The target is a protein kinase domain-containing protein from Strongyloidea, possibly just one domain of it. The binding site combines hydrophobic helix surfaces with neighboring loops and a few charged side chains.

Target sequence: MKLPIKWLAPETITTFTFSLKTDVFSFGVMVYEIFADGAEPWDGQTNAEVKVAVTEGKCLTFPKCTPEKLRKFFIQRVFAKNPALRATMAEVRLHSA

Starting 94-residue minibinder: DREREFRAFRRAARKYIDDDDDDDNEEFWRERREFLRDIFRALKGKDNEKKIERLVDDKLDKYKDEAKRYGDDDPEKVVYLFLVRQIELLKDFL

Modelled complex:
Amino acid sequence: MKLPIKWLAPETITTFTFSLKTDVFSFGVMVYEIFADGAEPWDGQTNAEVKVAVTEGKCLTFPKCTPEKLRKFFIQRVFAKNPALRATMAEVRLHSA
Amino acid sequence: DREREFRAFRRAARKYIDDDDDDDNEEFWRERREFLRDIFRALKGKDNEKKIERLVDDKLDKYKDEAKRYGDDDPEKVVYLFLVRQIELLKDFL
């Protein structure tokens, strides 16, 4: 088994970059999976389609059960395409407190 | 340390990233779904902090043990190390 494309930050897809900021992005995908009751992210889309969507800055659509404050923060700060603008894990923890 | 892990991931990234649309790892996805559902169910309940901690720690220990079974050139080692890192972040988040 290899790393699923559907877990990866846009810079991991385009330049094979791994960093503390790509950890934040991939963690956000896991949080999506938790609220989606374990659903596979981007379900029904091919890896080629997902690569395009993620590198264009499209975000996973959180289920309606997701707390609104968490959803807004993840869309704005965790799934930010530019890693310089993306939240650090420290910021993620503070927001959830 | 994390910087050593990041360098290892970067060196091997193209070899270990799944670009195949035909994914038949049904057992892995079922097992992941069950773990994530257990976490979500516990989060919705009350007084489940100890249960959540045990679920996270058990999964973390399992993935650390799985990573030890593979050599540095095996794609599975990279996957399990990635999973360990993600579960560590979940533990800190919760």

All structures and binding effects here are computed, and none has been tested experimentally. Changes are always in the binder, and each mutant is compared with the reference, the best design so far.

## Mutant 1

What does F6M + R37F do in helices 1 and 2?

Prediction: It is strongly deleterious. Binder F6 lies against target F18, S19, L20 and D23, whereas methionine finds no stable partner. Phenylalanine at 37 still touches target D37 but cannot keep the salt bridge or backbone hydrogen bond. Either loss could matter.

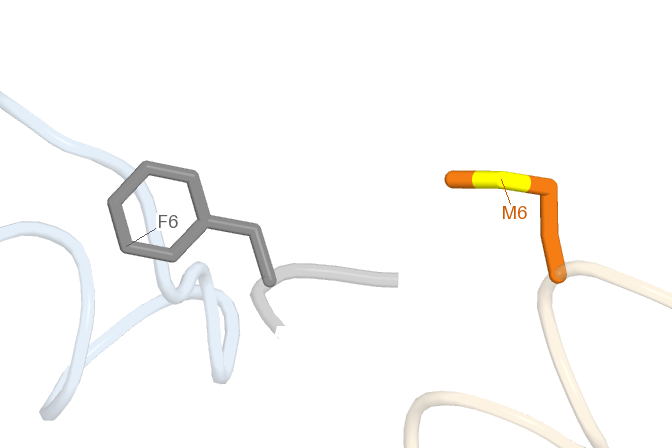
F6M, with the old binder overlaid on the new pose: old side chain gray, new orange, and no target residue (otherwise blue) close enough to draw. Throughout, dashed lines are the polar contacts of just the one model drawn; the description keeps to bonds found in a majority of the models.

## Mutant 2

How does A13K + F93I, in helices 1 and 4, fare?

Prediction: The pair is damaging. Lysine only grazes target F16, which alanine packs against. Isoleucine keeps target F27, V92 and S96 and adds M89 and R93, but helix 2 loses its packing on target W7.

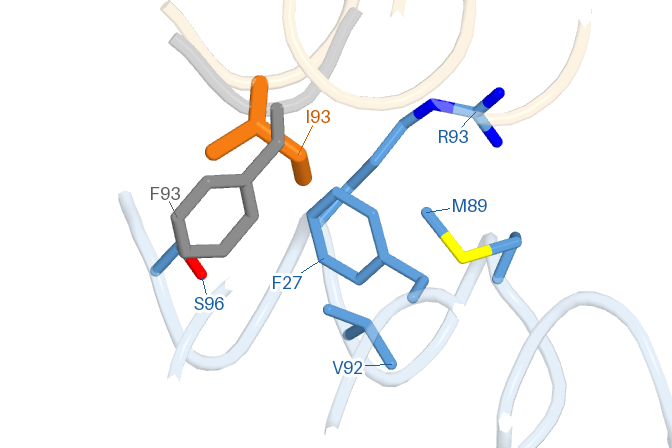
F93I with target F27, M89, V92, R93 and S96.

## Mutant 3

What follows from F9K + L83F, in helices 1 and 4?

Prediction: A beneficial effect makes this the new reference. The changed residues do not explain it: lysine gives up target F18, and F83 only brushes target W7, where leucine packs. The gain may lie elsewhere, as binder I87 reaches target M30 and binder F40 adds target D37 and C65.

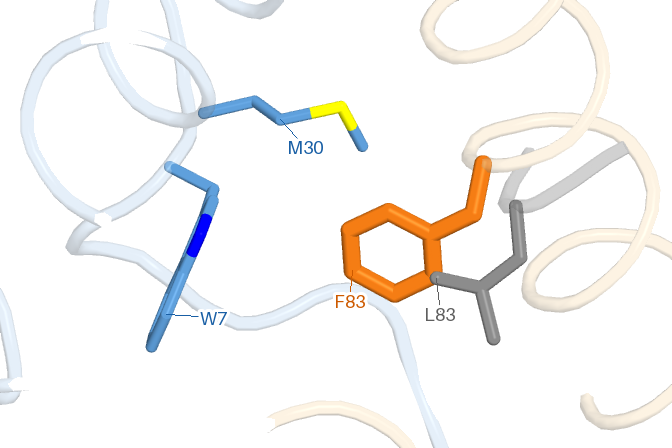
L83F with target W7 and M30.

## Mutant 4

What about D19L + F93Y, in the loop after helix 1 and in helix 4?

Prediction: The effect is neutral, so the reference stays. Leucine forfeits a salt bridge to target K51. Tyrosine preserves phenylalanine's packing on target F27, L70, F74, V92 and S96, suggesting that either ring suits this hydrophobic patch.

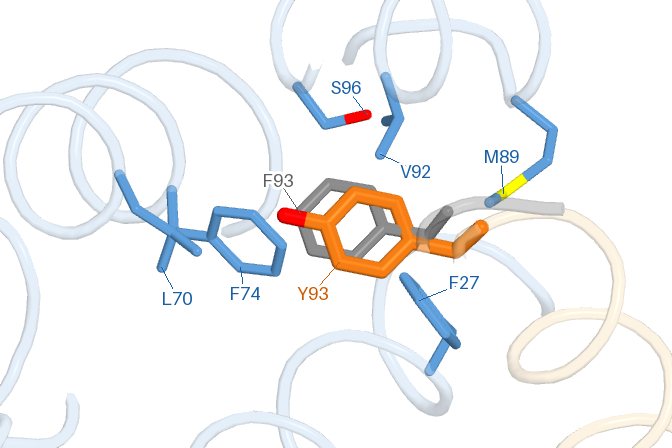
F93Y with target F27, L70, F74, M89, V92 and S96.

## Mutant 5

How does R33K + L89N affect helices 2 and 4?

Prediction: It is tolerated, without gain. Lysine rests on target G38 as arginine does. Asparagine keeps target F27 and M89 but lets go of V92 and R93, so leucine's full reach seems dispensable.

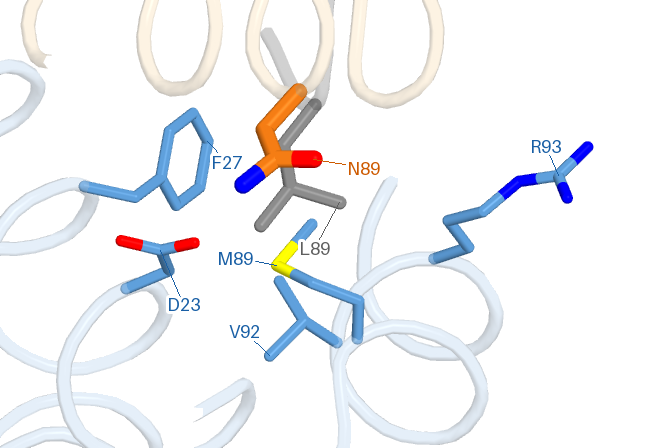
L89N with target D23, F27, M89, V92 and R93.

## Mutant 6

What does R32K + L89M do in the same helices?

Prediction: This pair is neutral and is not kept. Lysine retains the positive charge and the salt bridge to target E33. Flexible methionine stays on target F27 and M89, trading V92 and R93 for D23 and V24.

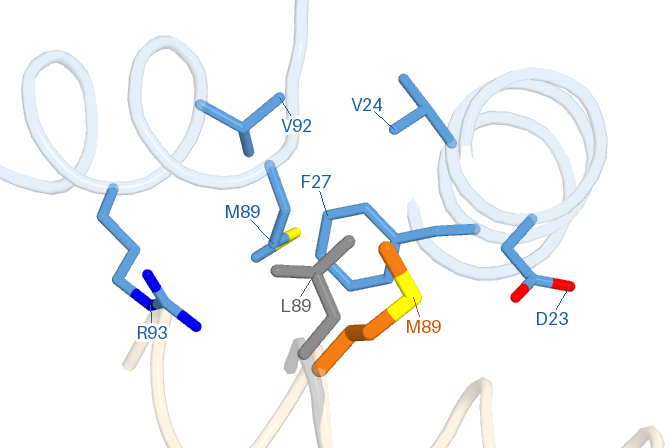
L89M with target D23, V24, F27, M89, V92 and R93.

## Mutant 7

How does D18N + L90I, in the loop and helix 4, compare?

Prediction: It is advantageous and becomes the reference. Asparagine removes a negative charge while keeping the packing on target K2 and the backbone hydrogen bond to L3. Isoleucine holds target F27 and shifts from I34 to M30. Binder A12 and Y16 also reach target F16. Neither change can be credited alone.

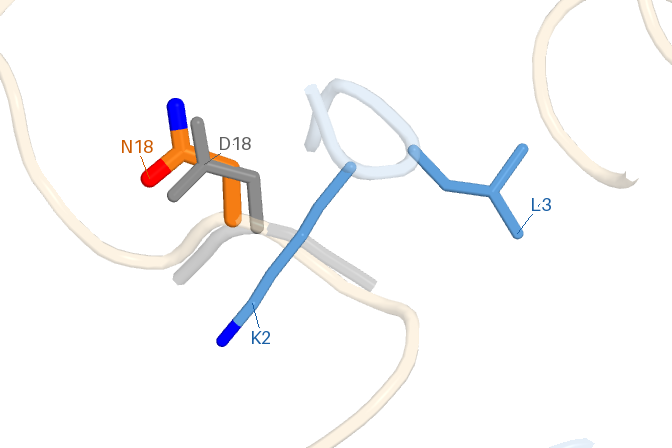
D18N with target K2 and L3.

## Mutant 8

What happens with R14K + I17M, where helix 1 meets the loop?

Prediction: The result is deleterious. Position 14 exchanges a hydrogen bond with target K2 for contact with F16. Methionine gains target T12 and I13 but loses L3, while binder A12 and Y16 leave target F16. Branched isoleucine may seat this junction better.

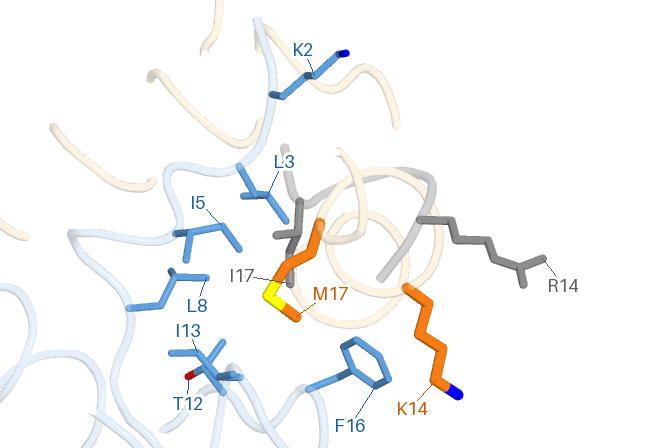
R14K + I17M with target K2, L3, I5, L8, T12, I13 and F16.

## Mutant 9

What is the effect of N18F + F93A, in the loop and helix 4?

Prediction: It is damaging. Position 18 keeps its contacts with target K2 and L3. Alanine still touches target F27 but is too short for L70, F74 and V92, making the missing ring the likelier cause.

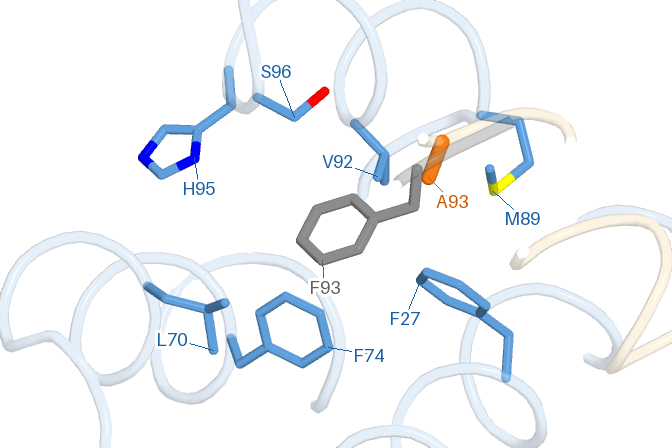
F93A with target F27, L70, F74, M89, V92, H95 and S96.

## Mutant 10

How does helix 4 respond to V79I + L89K?

Prediction: The pair is deleterious. Isoleucine keeps target M1 and L3 but loses K2. Lysine adds target D23 to leucine's F27 and M89, yet forms no salt bridge. An unpaired charge beside hydrophobic residues may be costly.

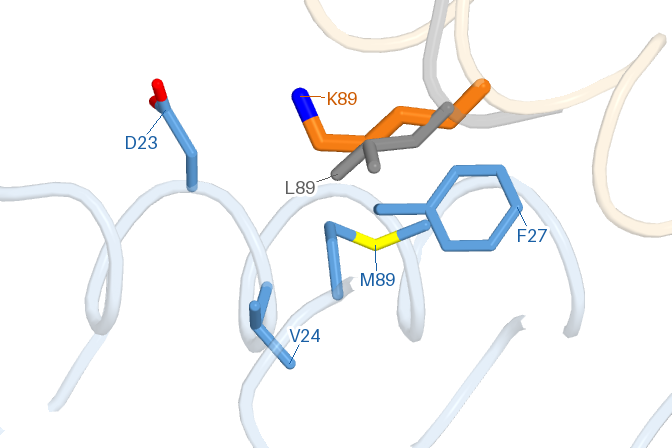
L89K with target D23, V24, F27 and M89.

## Mutant 11

What does K9Y + K15F do in helix 1?

Prediction: The effect is damaging. Tyrosine packs on target F18, where lysine only skims T15 and F16, and position 15 remains marginal to target K2. Binder A12 and Y16 lose target F16, so the helix may be trading contacts unfavorably.

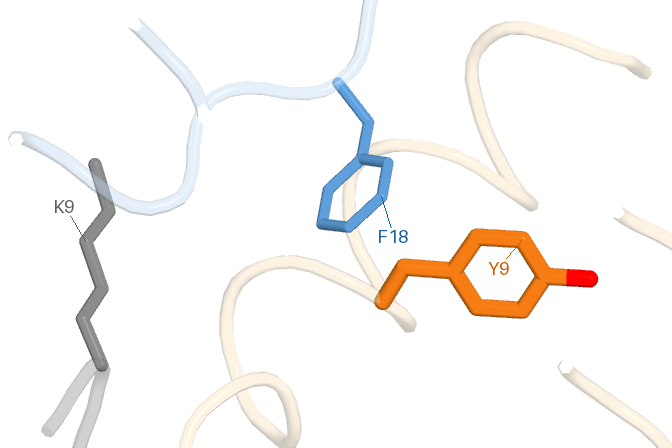
K9Y with target F18, the old binder overlaid on the new pose.

## Mutant 12

How does F28N + F40W fare in helix 2?

Prediction: It is severely damaging. Position 28 still touches target M1, and tryptophan meets the same target I34, F35, D37 and C65 as phenylalanine. These contacts do not explain the drop, though added bulk at 40 or lost hydrophobicity at 28 might.

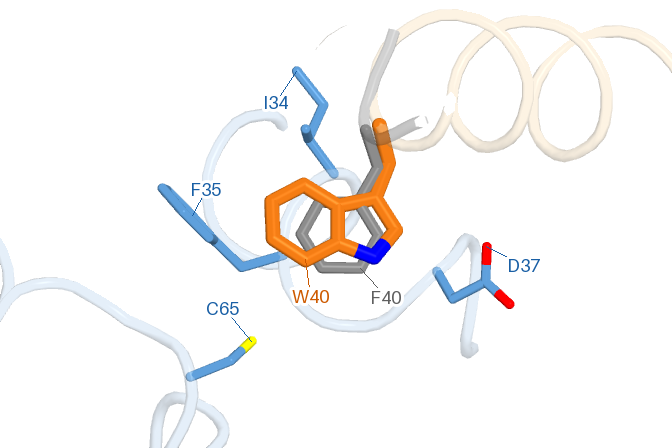
F40W with target I34, F35, D37 and C65.

## Mutant 13

What comes of R37N + V79H, in helices 2 and 4?

Prediction: The combination is deleterious. Asparagine replaces the salt bridge to target D37 with hydrogen bonds. Histidine bonds to the backbone of target K2 but loses L3. The new bonds apparently do not repay the lost charge pairing and hydrophobic packing.

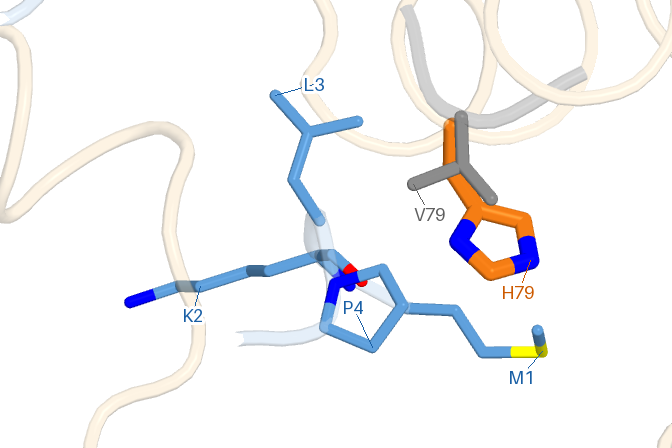
V79H with target M1, K2, L3 and P4.

## Mutant 14

What about A13I + F40H, in helices 1 and 2?

Prediction: This mutant is damaging. Isoleucine extends from target F16 to L8 and F18, while binder Y16 loses its backbone bond to target L3. Histidine hydrogen-bonds to target I34 and D37 but leaves C65. A polar ring may suit this greasy patch poorly.

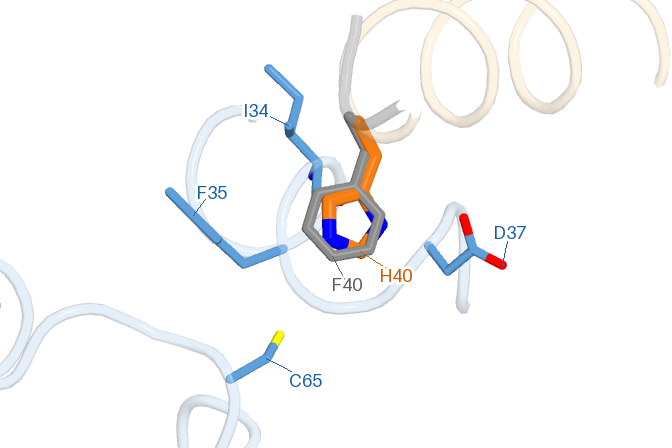
F40H with target I34, F35, D37 and C65.

## Mutant 15

What does R32P + Q86M do in helices 2 and 4?

Prediction: It is strongly deleterious. Proline loses the salt bridge to target E33 and probably distorts the helix, although binder R33 takes over that pairing. Methionine keeps target S26 and gains D23 but abandons glutamine's contacts with F27 and M30.

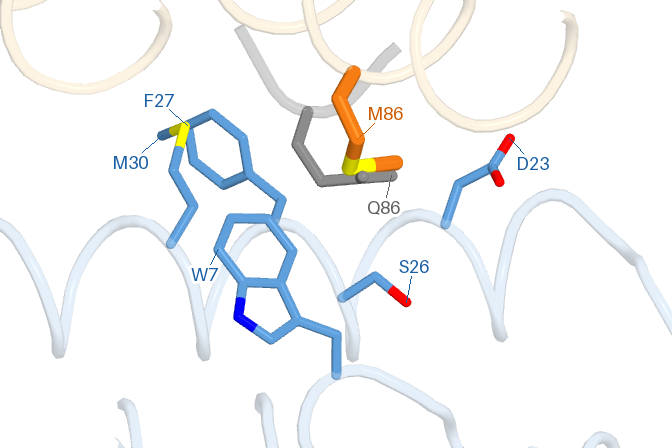
Q86M with target W7, D23, S26, F27 and M30.

## Mutant 16

How does R32E + L89S, in the same helices, compare?

Prediction: A damaging effect is expected. Glutamate loses the salt bridge and may repel target E33. Serine retains leucine's contacts with target F27 and M89. Since asparagine is tolerated at 89, charge reversal is the stronger suspect.

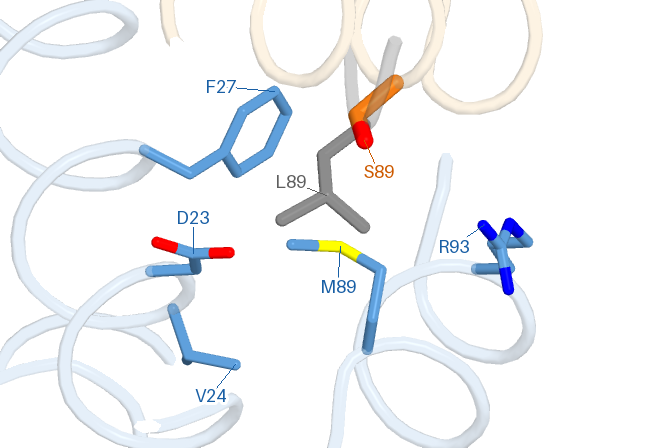
L89S with target D23, V24, F27, M89 and R93.

## Mutant 17

What follows from P75I + E76N in helix 4?

Prediction: The pair is beneficial and is carried forward. Proline hardly reaches target M1 and K2, whereas isoleucine packs against both and against L3. Asparagine keeps glutamate's packing and backbone hydrogen bond to target M1. Better coverage of the target's N-terminus is a plausible cause, although helix 1 also gains contacts.

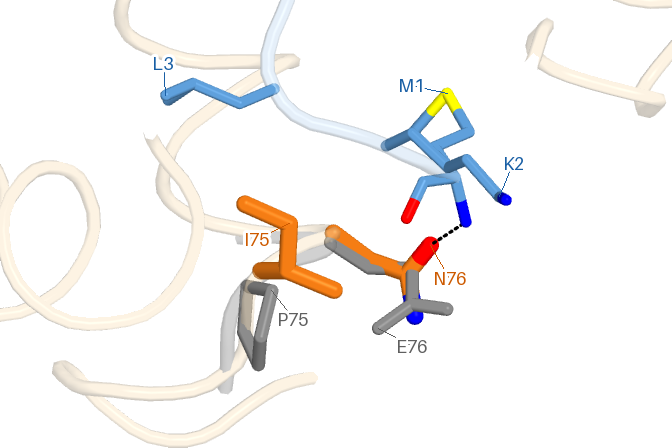
P75I + E76N with target M1, K2 and L3.

## What the target favors

The best design carries F9K + D18N + P75I + E76N + L83F + L90I and is predicted to bind far better than the start, with a confidently modeled interface.

Final sequence: DREREFRAKRRAARKYINDDDDDDNEEFWRERREFLRDIFRALKGKDNEKKIERLVDDKLDKYKDEAKRYGDDDINKVVYLFFVRQIELIKDFL

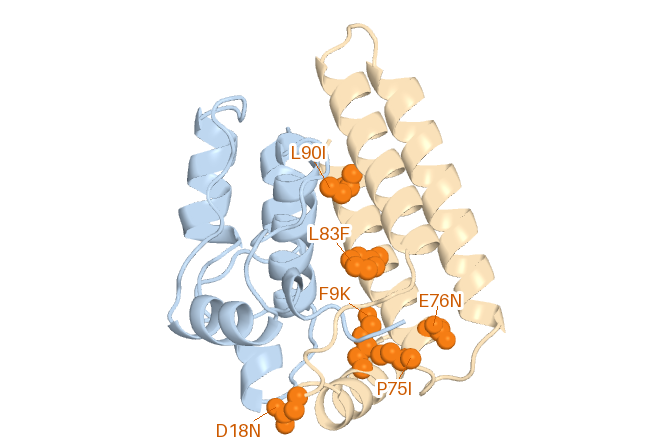
The final complex, with the target pale blue, the binder pale orange and changed side chains as orange spheres.

Because the changes come in pairs, preferences at single positions are inferences. The predictions favor hydrophobic coverage from binder helix 4: an aromatic ring at 93 against target F27, L70 and F74, isoleucine at 90 against F27 and M30, and F82 and F83 against W7. They also favor I75 and V79 on the target's N-terminus, and glutamine at 86 against target S26, F27 and M30.

In helix 2, they favor phenylalanine at 40 on target I34 and F35, with positive charges at 32 and 37 facing target E33 and D37. Binder F6, a small residue at 13 and I17 suit the target's F16–L20 stretch.

Binder position 89 accepts leucine, methionine or asparagine. The predictions argue against proline or glutamate at 32, removing the charge at 37, replacing F40 with a larger or more polar ring, and losing the ring at 6 or 93.